Tuning a minibinder against a LysM domain-containing protein

Our target is a LysM domain-containing protein from Acidobacteriota, possibly just one domain of it: MADLATLQQKYEPVLKAIDRFSPEGAALQDVSLEGDKLHVKATLPSQVCLNFVWDQIKKVDATYADLHHELVNTGGDTQPYTVKPGDMLSKVAQHFYGDGNLYPLIVKANSLANPDALKAGEKLTIPVKS

We start from this 78-residue minibinder: LLEFVRRLKQIIIRFIPKVQRKIRNLQEQLEEIAAEDDGDEDEEEEVFEEIQRYERILRRAQRILRFLNRLQAYLQSQ

Folding the sequences together gives this model.
Amino acid sequence: MADLATLQQKYEPVLKAIDRFSPEGAALQDVSLEGDKLHVKATLPSQVCLNFVWDQIKKVDATYADLHHELVNTGGDTQPYTVKPGDMLSKVAQHFYGDGNLYPLIVKANSLANPDALKAGEKLTIPVKS
Amino acid sequence: LLEFVRRLKQIIIRFIPKVQRKIRNLQEQLEEIAAEDDGDEDEEEEVFEEIQRYERILRRAQRILRFLNRLQAYLQSQ
């Protein structure tokens, strides 16, 4: 018999991944036991964020047979991002893709002439990684 | 105890969107400063400090909500 506490612990990385994007507008709406499955309902602000959460699901259990996921994209494919003082593209890529080495995708999507000189308040488009 | 945990969860759930809206508003202010020919560095720093403050509040609220979810699960398994 499935146990809510055990399923929540198993899928904790998925719940944390949703919270990771809370500054961008992600919202965890429900975590409950539904039959023998964990039900996780959440909204994500873009396909970029949703893909990250989906990757965490597959990393926890590739079959996800004990998870009823209800992840809703409330925005578009790309993620808008406002540059803050001190940001580095590699850290932005680490945040959205889990891999800082993917920052060239952001460079290309924004036609950045100098990736090392981000201006605070600049709007970036974070593309879906291929 | 279970009903109390449920009430606290609802308070936190309603609070989080308010913090998210404040962060968006501050980000827009930062964008407006960047769009000015002579952006005010002091104003930029003040807005950034506020963004950091609300991001810390948001993280704390999320941690509390995760704890309440775990507590609710434990109480329901008794």

The binder lays two helices across the target. Helix 1 runs past the target's Ser22, Gly25 and Ala26 toward Thr82, Lys84 and Lys123. Helix 2 travels back from the target's Ala120 and Pro85, past Asp19 and Glu12, to Leu4. Structures and outcomes alike are computed here, with nothing measured in a lab. All mutations are in the binder, and each trial is compared with the parent, the best design so far.

Trial 1. With p.Glu44Met, the binder is predicted to hold tighter than the parent. Both side chains, in helix 2, rest against the target's Ala120, but methionine plausibly suits that methyl group better than a carboxylate does. Elsewhere, the binder's Gln27 reaches the target's Lys84, while its Glu55 loses a salt bridge to that lysine. We keep Met44.

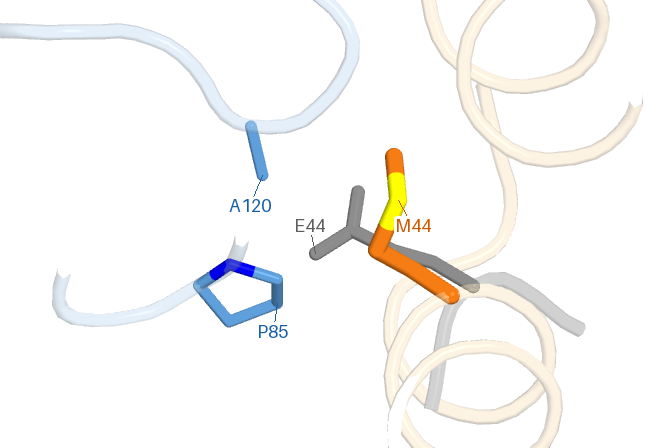
Here is p.Glu44Met by the target's Pro85 and Ala120, with the old side chain gray, the new one orange and target residues blue. Dashes in these pictures mark polar contacts in a single prediction; the text follows the consensus of the predictions, so the two can differ.

Trial 2. In p.Ile13Lys/p.Gln27Asn/p.Asp42Glu, the modelled interaction is strengthened. The shorter Asn27, in helix 1, stays against the target's Thr82 and now hydrogen-bonds to its Lys84, which the binder's Ile51 also meets. Lys13 grazes the target's Gln29, position 42 stays clear, and the binder's Asn69 loses a backbone hydrogen bond to the target's Gln8. The new bond may help, but we cannot separate the mutations. All three go forward.

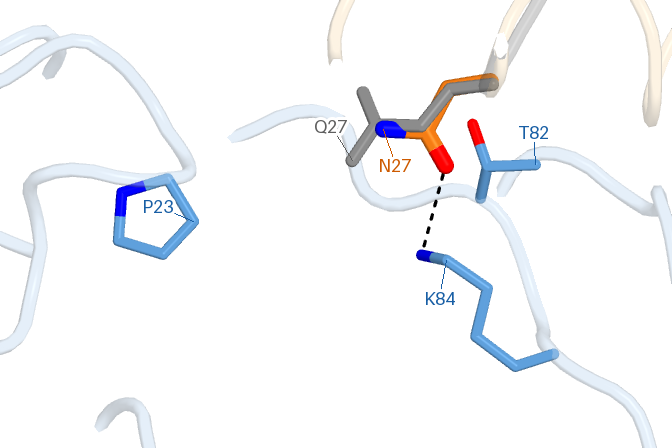
We see p.Gln27Asn with the target's Pro23, Thr82 and Lys84.

Trial 3. For p.Asn27Val/p.Glu31Met/p.Arg66Glu, predicted affinity falls sharply, and the binder has no reliable placement. Valine and methionine cannot reproduce the parent's hydrogen bonds to the target's Lys84 and Thr82. Glu66 puts a negative charge where arginine paired with the target's Asp19. Repulsion is plausible, but blame remains uncertain. The parent stays.

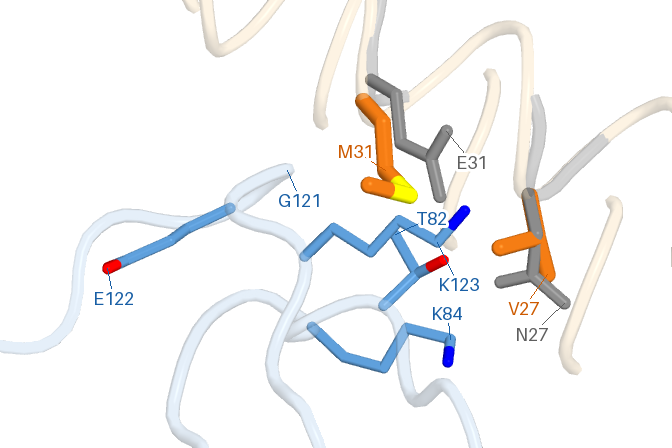
Laid onto the parent's pose, p.Glu31Met and p.Asn27Val appear with the target's Thr82, Lys84 and Lys123.

Trial 4. With p.Asn69Leu, binding is predicted to match the parent's. Asparagine, late in helix 2, only brushed the target's Leu28 and Val31; leucine settles against them, while the binder's Arg66 leaves the target's Lys16. This nonpolar match alone brings no evident gain, so Asn69 remains.

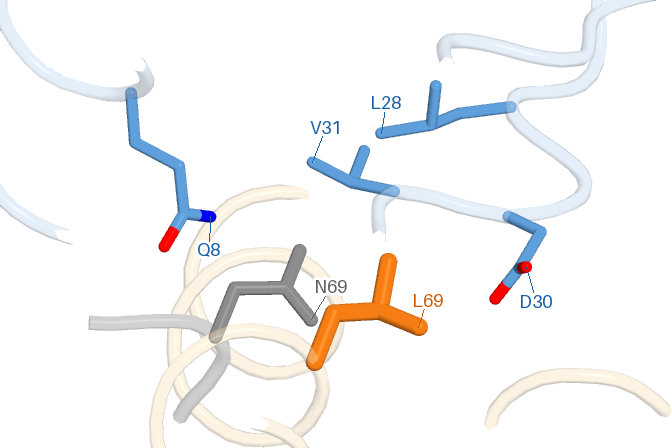
This is p.Asn69Leu near the target's Leu28 and Val31.

Trial 5. In p.Glu31Tyr/p.Glu45Lys, the computed interaction is preserved. Tyr31 gives up glutamate's hydrogen bond to the target's Thr82 but still touches its Lys123, which gains a salt bridge from the binder's Glu28, perhaps in compensation. Position 45 loses a faint contact with the target's Pro85. We keep neither.

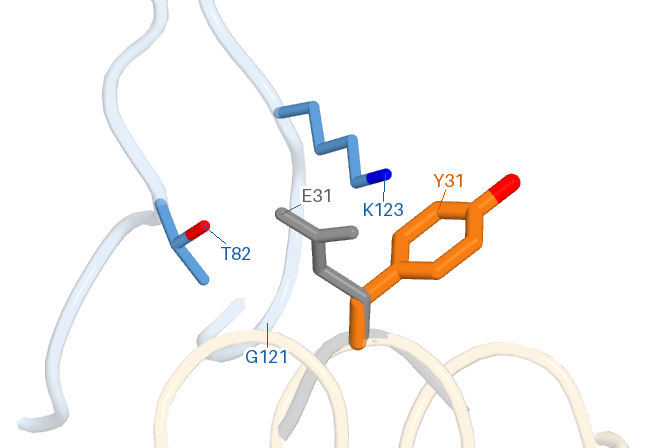
Here p.Glu31Tyr appears with the target's Thr82, Gly121 and Lys123.

Trial 6. For p.Asn69Phe/p.Arg70Phe, predicted affinity increases. Phe69 lies along the target's strand from Leu28 to Val31. Phe70 trades arginine's salt bridge with the target's Glu12 for contact with its Leu4, Gln8, Leu15 and Val31, and the binder's Arg66 also reaches that Leu15. The rings probably bury a largely hydrophobic patch between helix and strand, though neither is tested alone. Both join the parent.

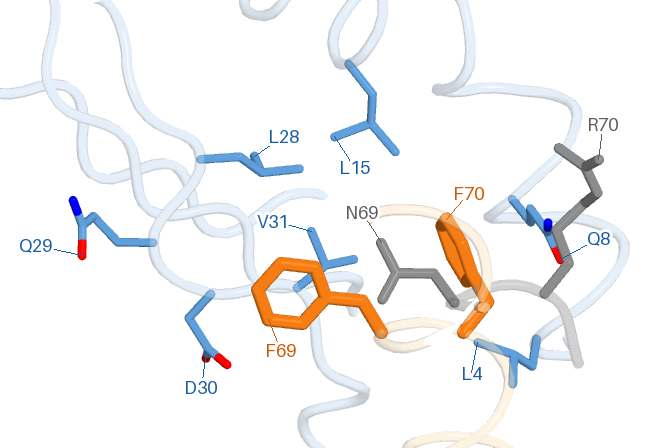
We see p.Asn69Phe and p.Arg70Phe among the target's Leu4, Leu15, Leu28 and Val31.

Trial 7. With p.Phe69Leu/p.Gln72Lys/p.Tyr74Ala, we expect binding on par with the parent. Leu69 covers less strand, retaining the target's Leu28 and Asp30. Lys72, unlike the glutamine it replaces, engages the target, through a salt bridge to Asp30 and a hydrogen bond to Val31's backbone. Position 74 stays marginal. Gains may offset losses, and the parent stands.

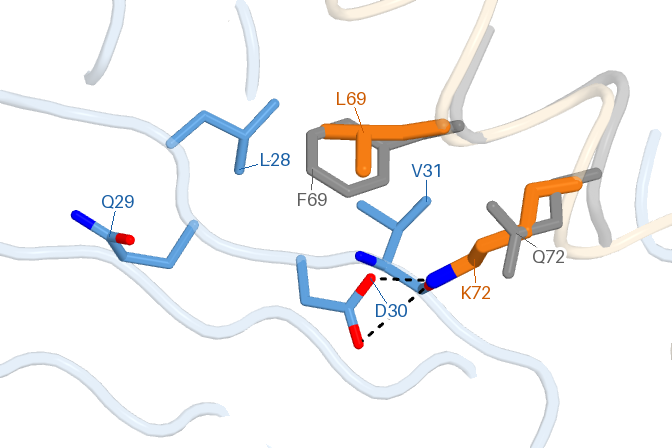
Here are p.Phe69Leu and p.Gln72Lys along the target's Leu28 to Val31.

Trial 8. In p.Ala34Leu/p.Ile51Ala/p.Tyr74Phe, the modelled interaction holds steady. Leu34, in helix 1, extends alanine's contact with the target's Gly121 to Lys119 and Glu122. Meanwhile the target's Lys84 loses both its contact with position 51 and its hydrogen bond from the binder's Asn27, so neither seems indispensable. Phe74 remains peripheral. Nothing carries forward.

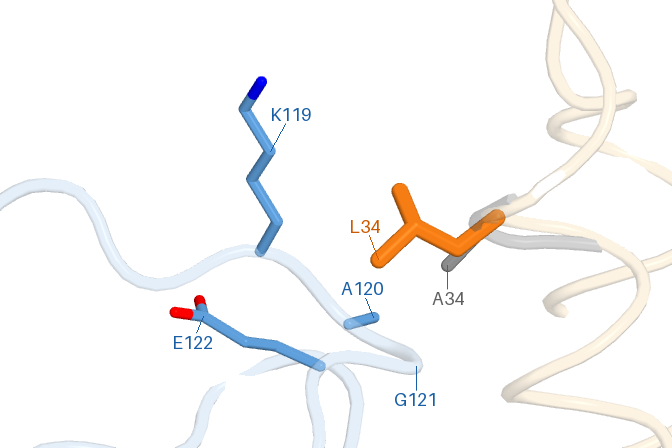
This is p.Ala34Leu beside the target's Lys119 to Glu122.

Trial 9. For p.Glu45Arg/p.Gln62Glu/p.Phe70Tyr, predicted affinity is maintained. Tyr70 keeps phenylalanine's neighbours, suggesting room for a hydroxyl. Glu62 retains the hydrogen bond to the target's Ser22, although its charge sits near the target's Asp19. Arg45 leaves the target's Pro85. The parent is unchanged.

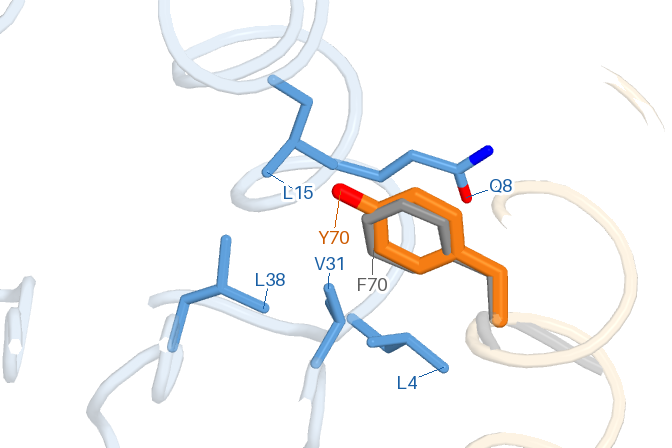
We see p.Phe70Tyr with the target's Leu4, Gln8, Leu15 and Val31.

Trial 10. With p.Asn27Gln/p.Ala73Leu, the binder is predicted to hold about as tightly. Gln27 touches the target's Lys84 without hydrogen-bonding, and the binder's Ile51 slips off that lysine. Leu73 reaches beyond the target's Leu4 to Val31 and Ser32. The extra coverage brings no net gain, and we keep neither.

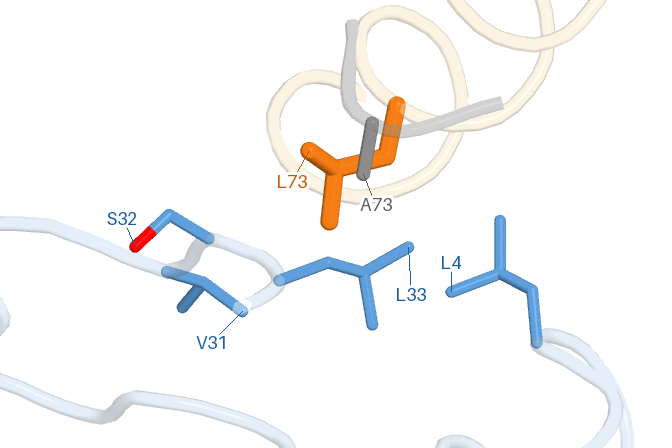
Here is p.Ala73Leu near the target's Leu4, Val31 and Ser32.

Trial 11. In p.Arg66Thr, the computed interaction is preserved. Short, neutral threonine only skims the target's Leu15, Asp19 and Leu28, losing arginine's salt bridge to that aspartate. The bridge therefore looks dispensable in this parent, which does not mean an acid would be tolerated. Arg66 stays.

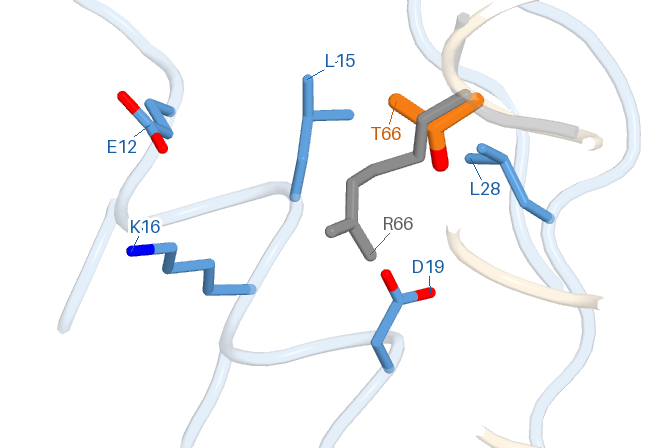
This is p.Arg66Thr by the target's Leu15, Asp19 and Leu28.

Trial 12. For p.Glu31Ala/p.Glu55Gln, predicted affinity is unchanged. Ala31 lets go of the target's Thr82 but keeps Lys123, and Gln55 loosens against the target's Pro23. As with Tyr31, the hydrogen bond to that threonine seems optional. We retain the parent.

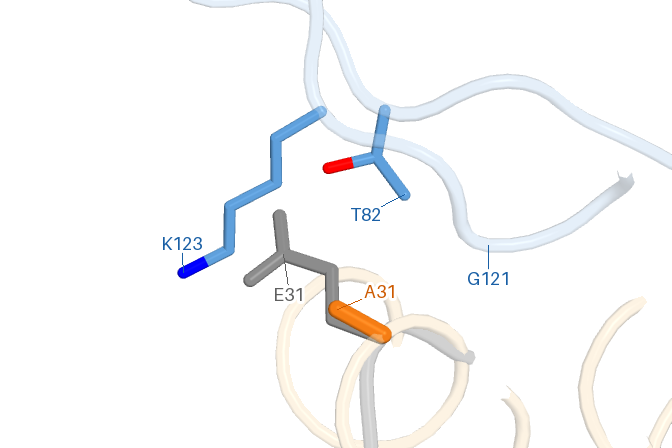
Here p.Glu31Ala appears with the target's Thr82, Gly121 and Lys123.

Trial 13. With p.Gln72Lys, we expect binding much like the parent's. Glutamine had no stable partner, while lysine bridges to the target's Asp30. Surface ion pairs often barely repay the cost of shedding water, which may apply here. Gln72 remains.

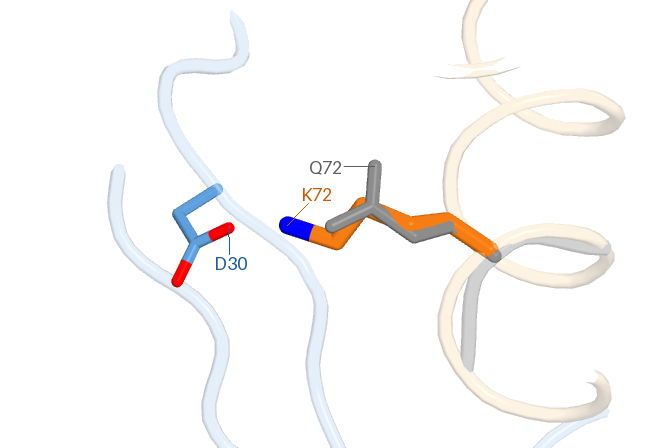
We see p.Gln72Lys with the target's Asp30.

Trial 14. In p.Ile16Leu/p.Glu36Asp/p.Gln62Leu, the modelled interaction is preserved. Leu62 sits against the target's Asp19 and Ser22 without glutamine's hydrogen bond, so filling the space may suffice. Position 16 loses its slight touch on that serine, and loop position 36 stays away. None is kept.

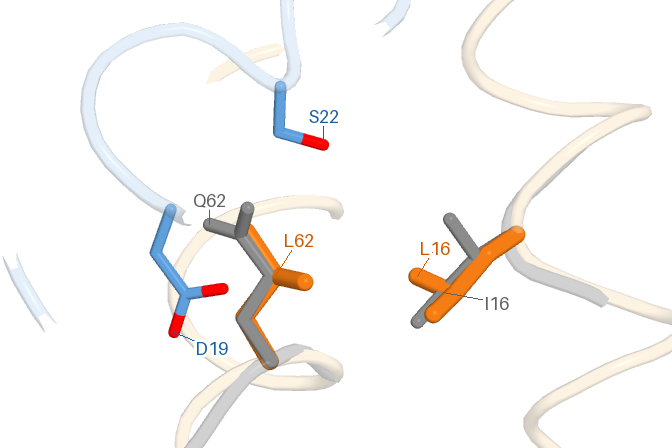
Here are p.Gln62Leu and p.Ile16Leu near the target's Asp19 and Ser22.

Trial 15. For p.Glu36Val/p.Glu45Ile/p.Phe69Tyr, predicted affinity is maintained. Tyr69 still covers the target's strand and adds hydrogen bonds to the backbone of Leu28 and Gln29, perhaps merely replacing bonds to water. Ile45 meets the target's Pro85 as glutamate did, and Val36 makes no steady contact. The parent stays.

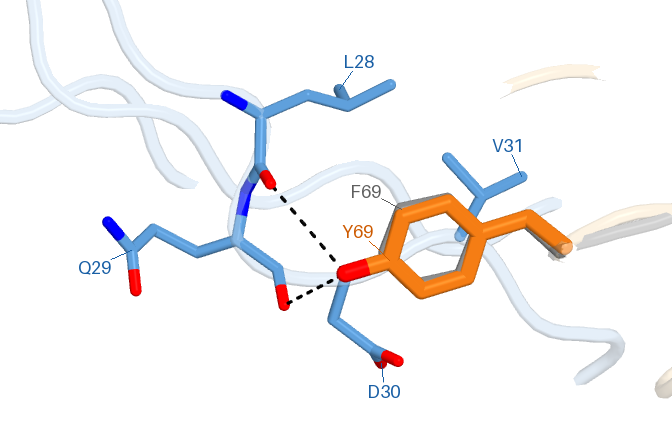
This is p.Phe69Tyr along the target's Leu28 to Val31.

Trial 16. With p.Ala34Phe/p.Tyr74Met, binding is predicted to stay level. Like leucine earlier, Phe34 spreads from the target's Gly121 to Lys119 and Glu122, a polar loop that seems to offer little for added bulk. Met74, like tyrosine, just grazes the target's Leu4. We keep neither.

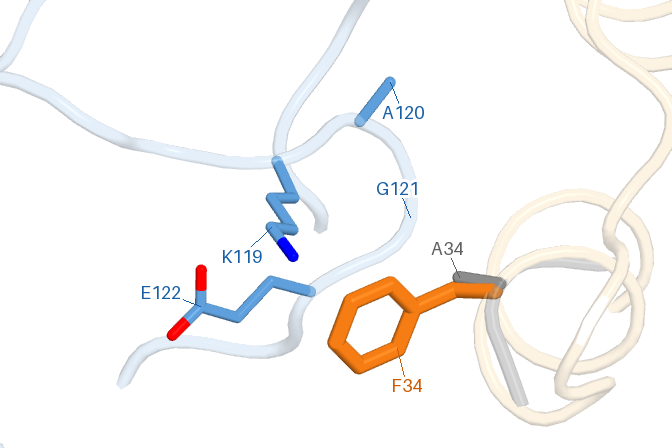
We see p.Ala34Phe beside the target's Lys119 to Glu122.

Trial 17. In p.Asn27Gln/p.Phe48Tyr/p.Phe69Asn, the computed interaction is greatly weakened. Asn69 abandons most of the strand, only brushing the target's Gln8 and Val31. Tyr48 keeps phenylalanine's contacts with the target's Lys84 and Pro85. Gln27 again lacks the hydrogen bond to that lysine, and the binder's Ile51 disengages, but both were tolerated in trial 10. Position 69 is thus the leading suspect, though Tyr48 is not cleared. The parent stands.

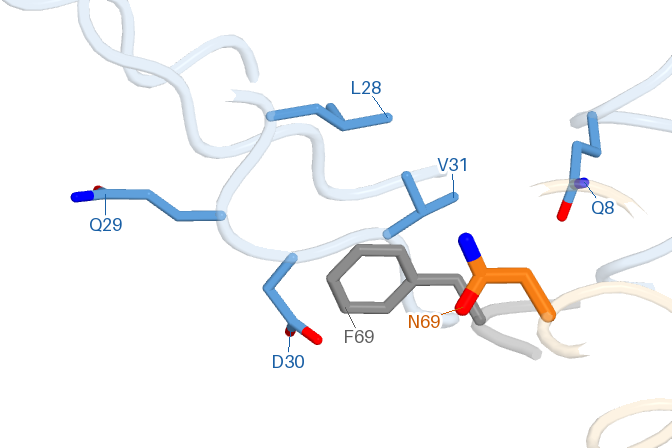
Here is p.Phe69Asn near the target's Gln8, Leu28 and Val31.

Trial 18. For p.Lys13Ile/p.Gln62Asn/p.Phe70Arg, predicted affinity is maintained. Arg70 keeps only the target's Gln8 from the ring's contacts. Ile13 loses the hydrogen bond that the parent's lysine makes to the target's Gln29 backbone, while Asn62 still bonds to the target's Ser22. The contacts do not explain this tolerance, but it suggests that Phe69 matters more than Phe70. Nothing carries forward.

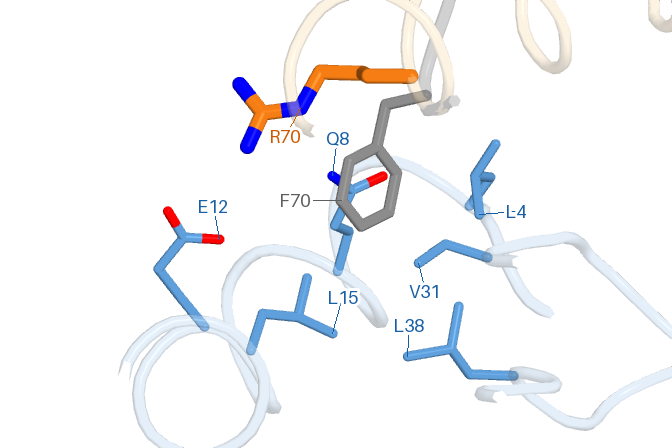
This is p.Phe70Arg with the target's Leu4, Gln8, Glu12 and Leu15.

Our best design comes from trial 6 and carries p.Ile13Lys/p.Gln27Asn/p.Asp42Glu/p.Glu44Met/p.Asn69Phe/p.Arg70Phe. Its interface is confidently modelled, and it is predicted to bind far better than the start: LLEFVRRLKQIIKRFIPKVQRKIRNLNEQLEEIAAEDDGDEEEMEEVFEEIQRYERILRRAQRILRFLFFLQAYLQSQ

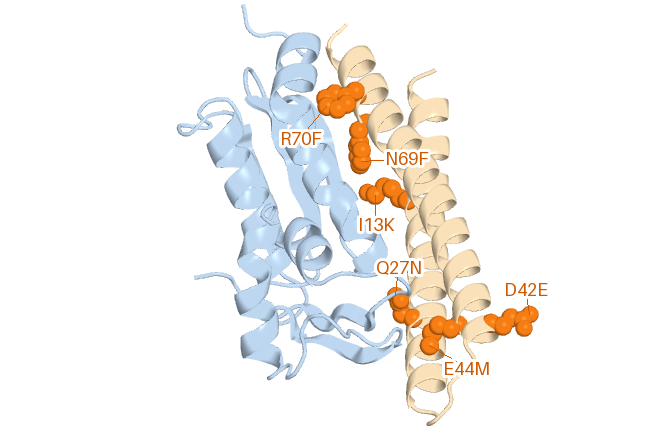
The whole complex shows the target in pale blue, the binder in pale orange and the side chains that differ from the start as orange spheres.

So what does this target want? The predictions favor an aromatic ring at binder position 69, over the target's Leu28 to Val31 strand, with leucine tolerated in one combination. They favor methionine over glutamate at 44, against the target's Ala120. Phe70 and Asn27 each arrive in an improving combination, though both appear replaceable.

Between these ends, the binder's Gln20 hydrogen-bonds to the target's Ser22 and Ala26, its Leu58 covers Ser22 and Pro23, and its Leu30 and Phe48 meet Lys84. These stay in place, but their individual worth is untested. Binder positions 31, 45, 62 and 74 accept varied chemistry, while extra bulk at 34 or 73 and a salt bridge from 72 bring no evident gain.

The predictions argue against combinations that put small, polar asparagine back at 69, and against making 27 and 31 nonpolar while turning 66 acidic beside the target's Asp19.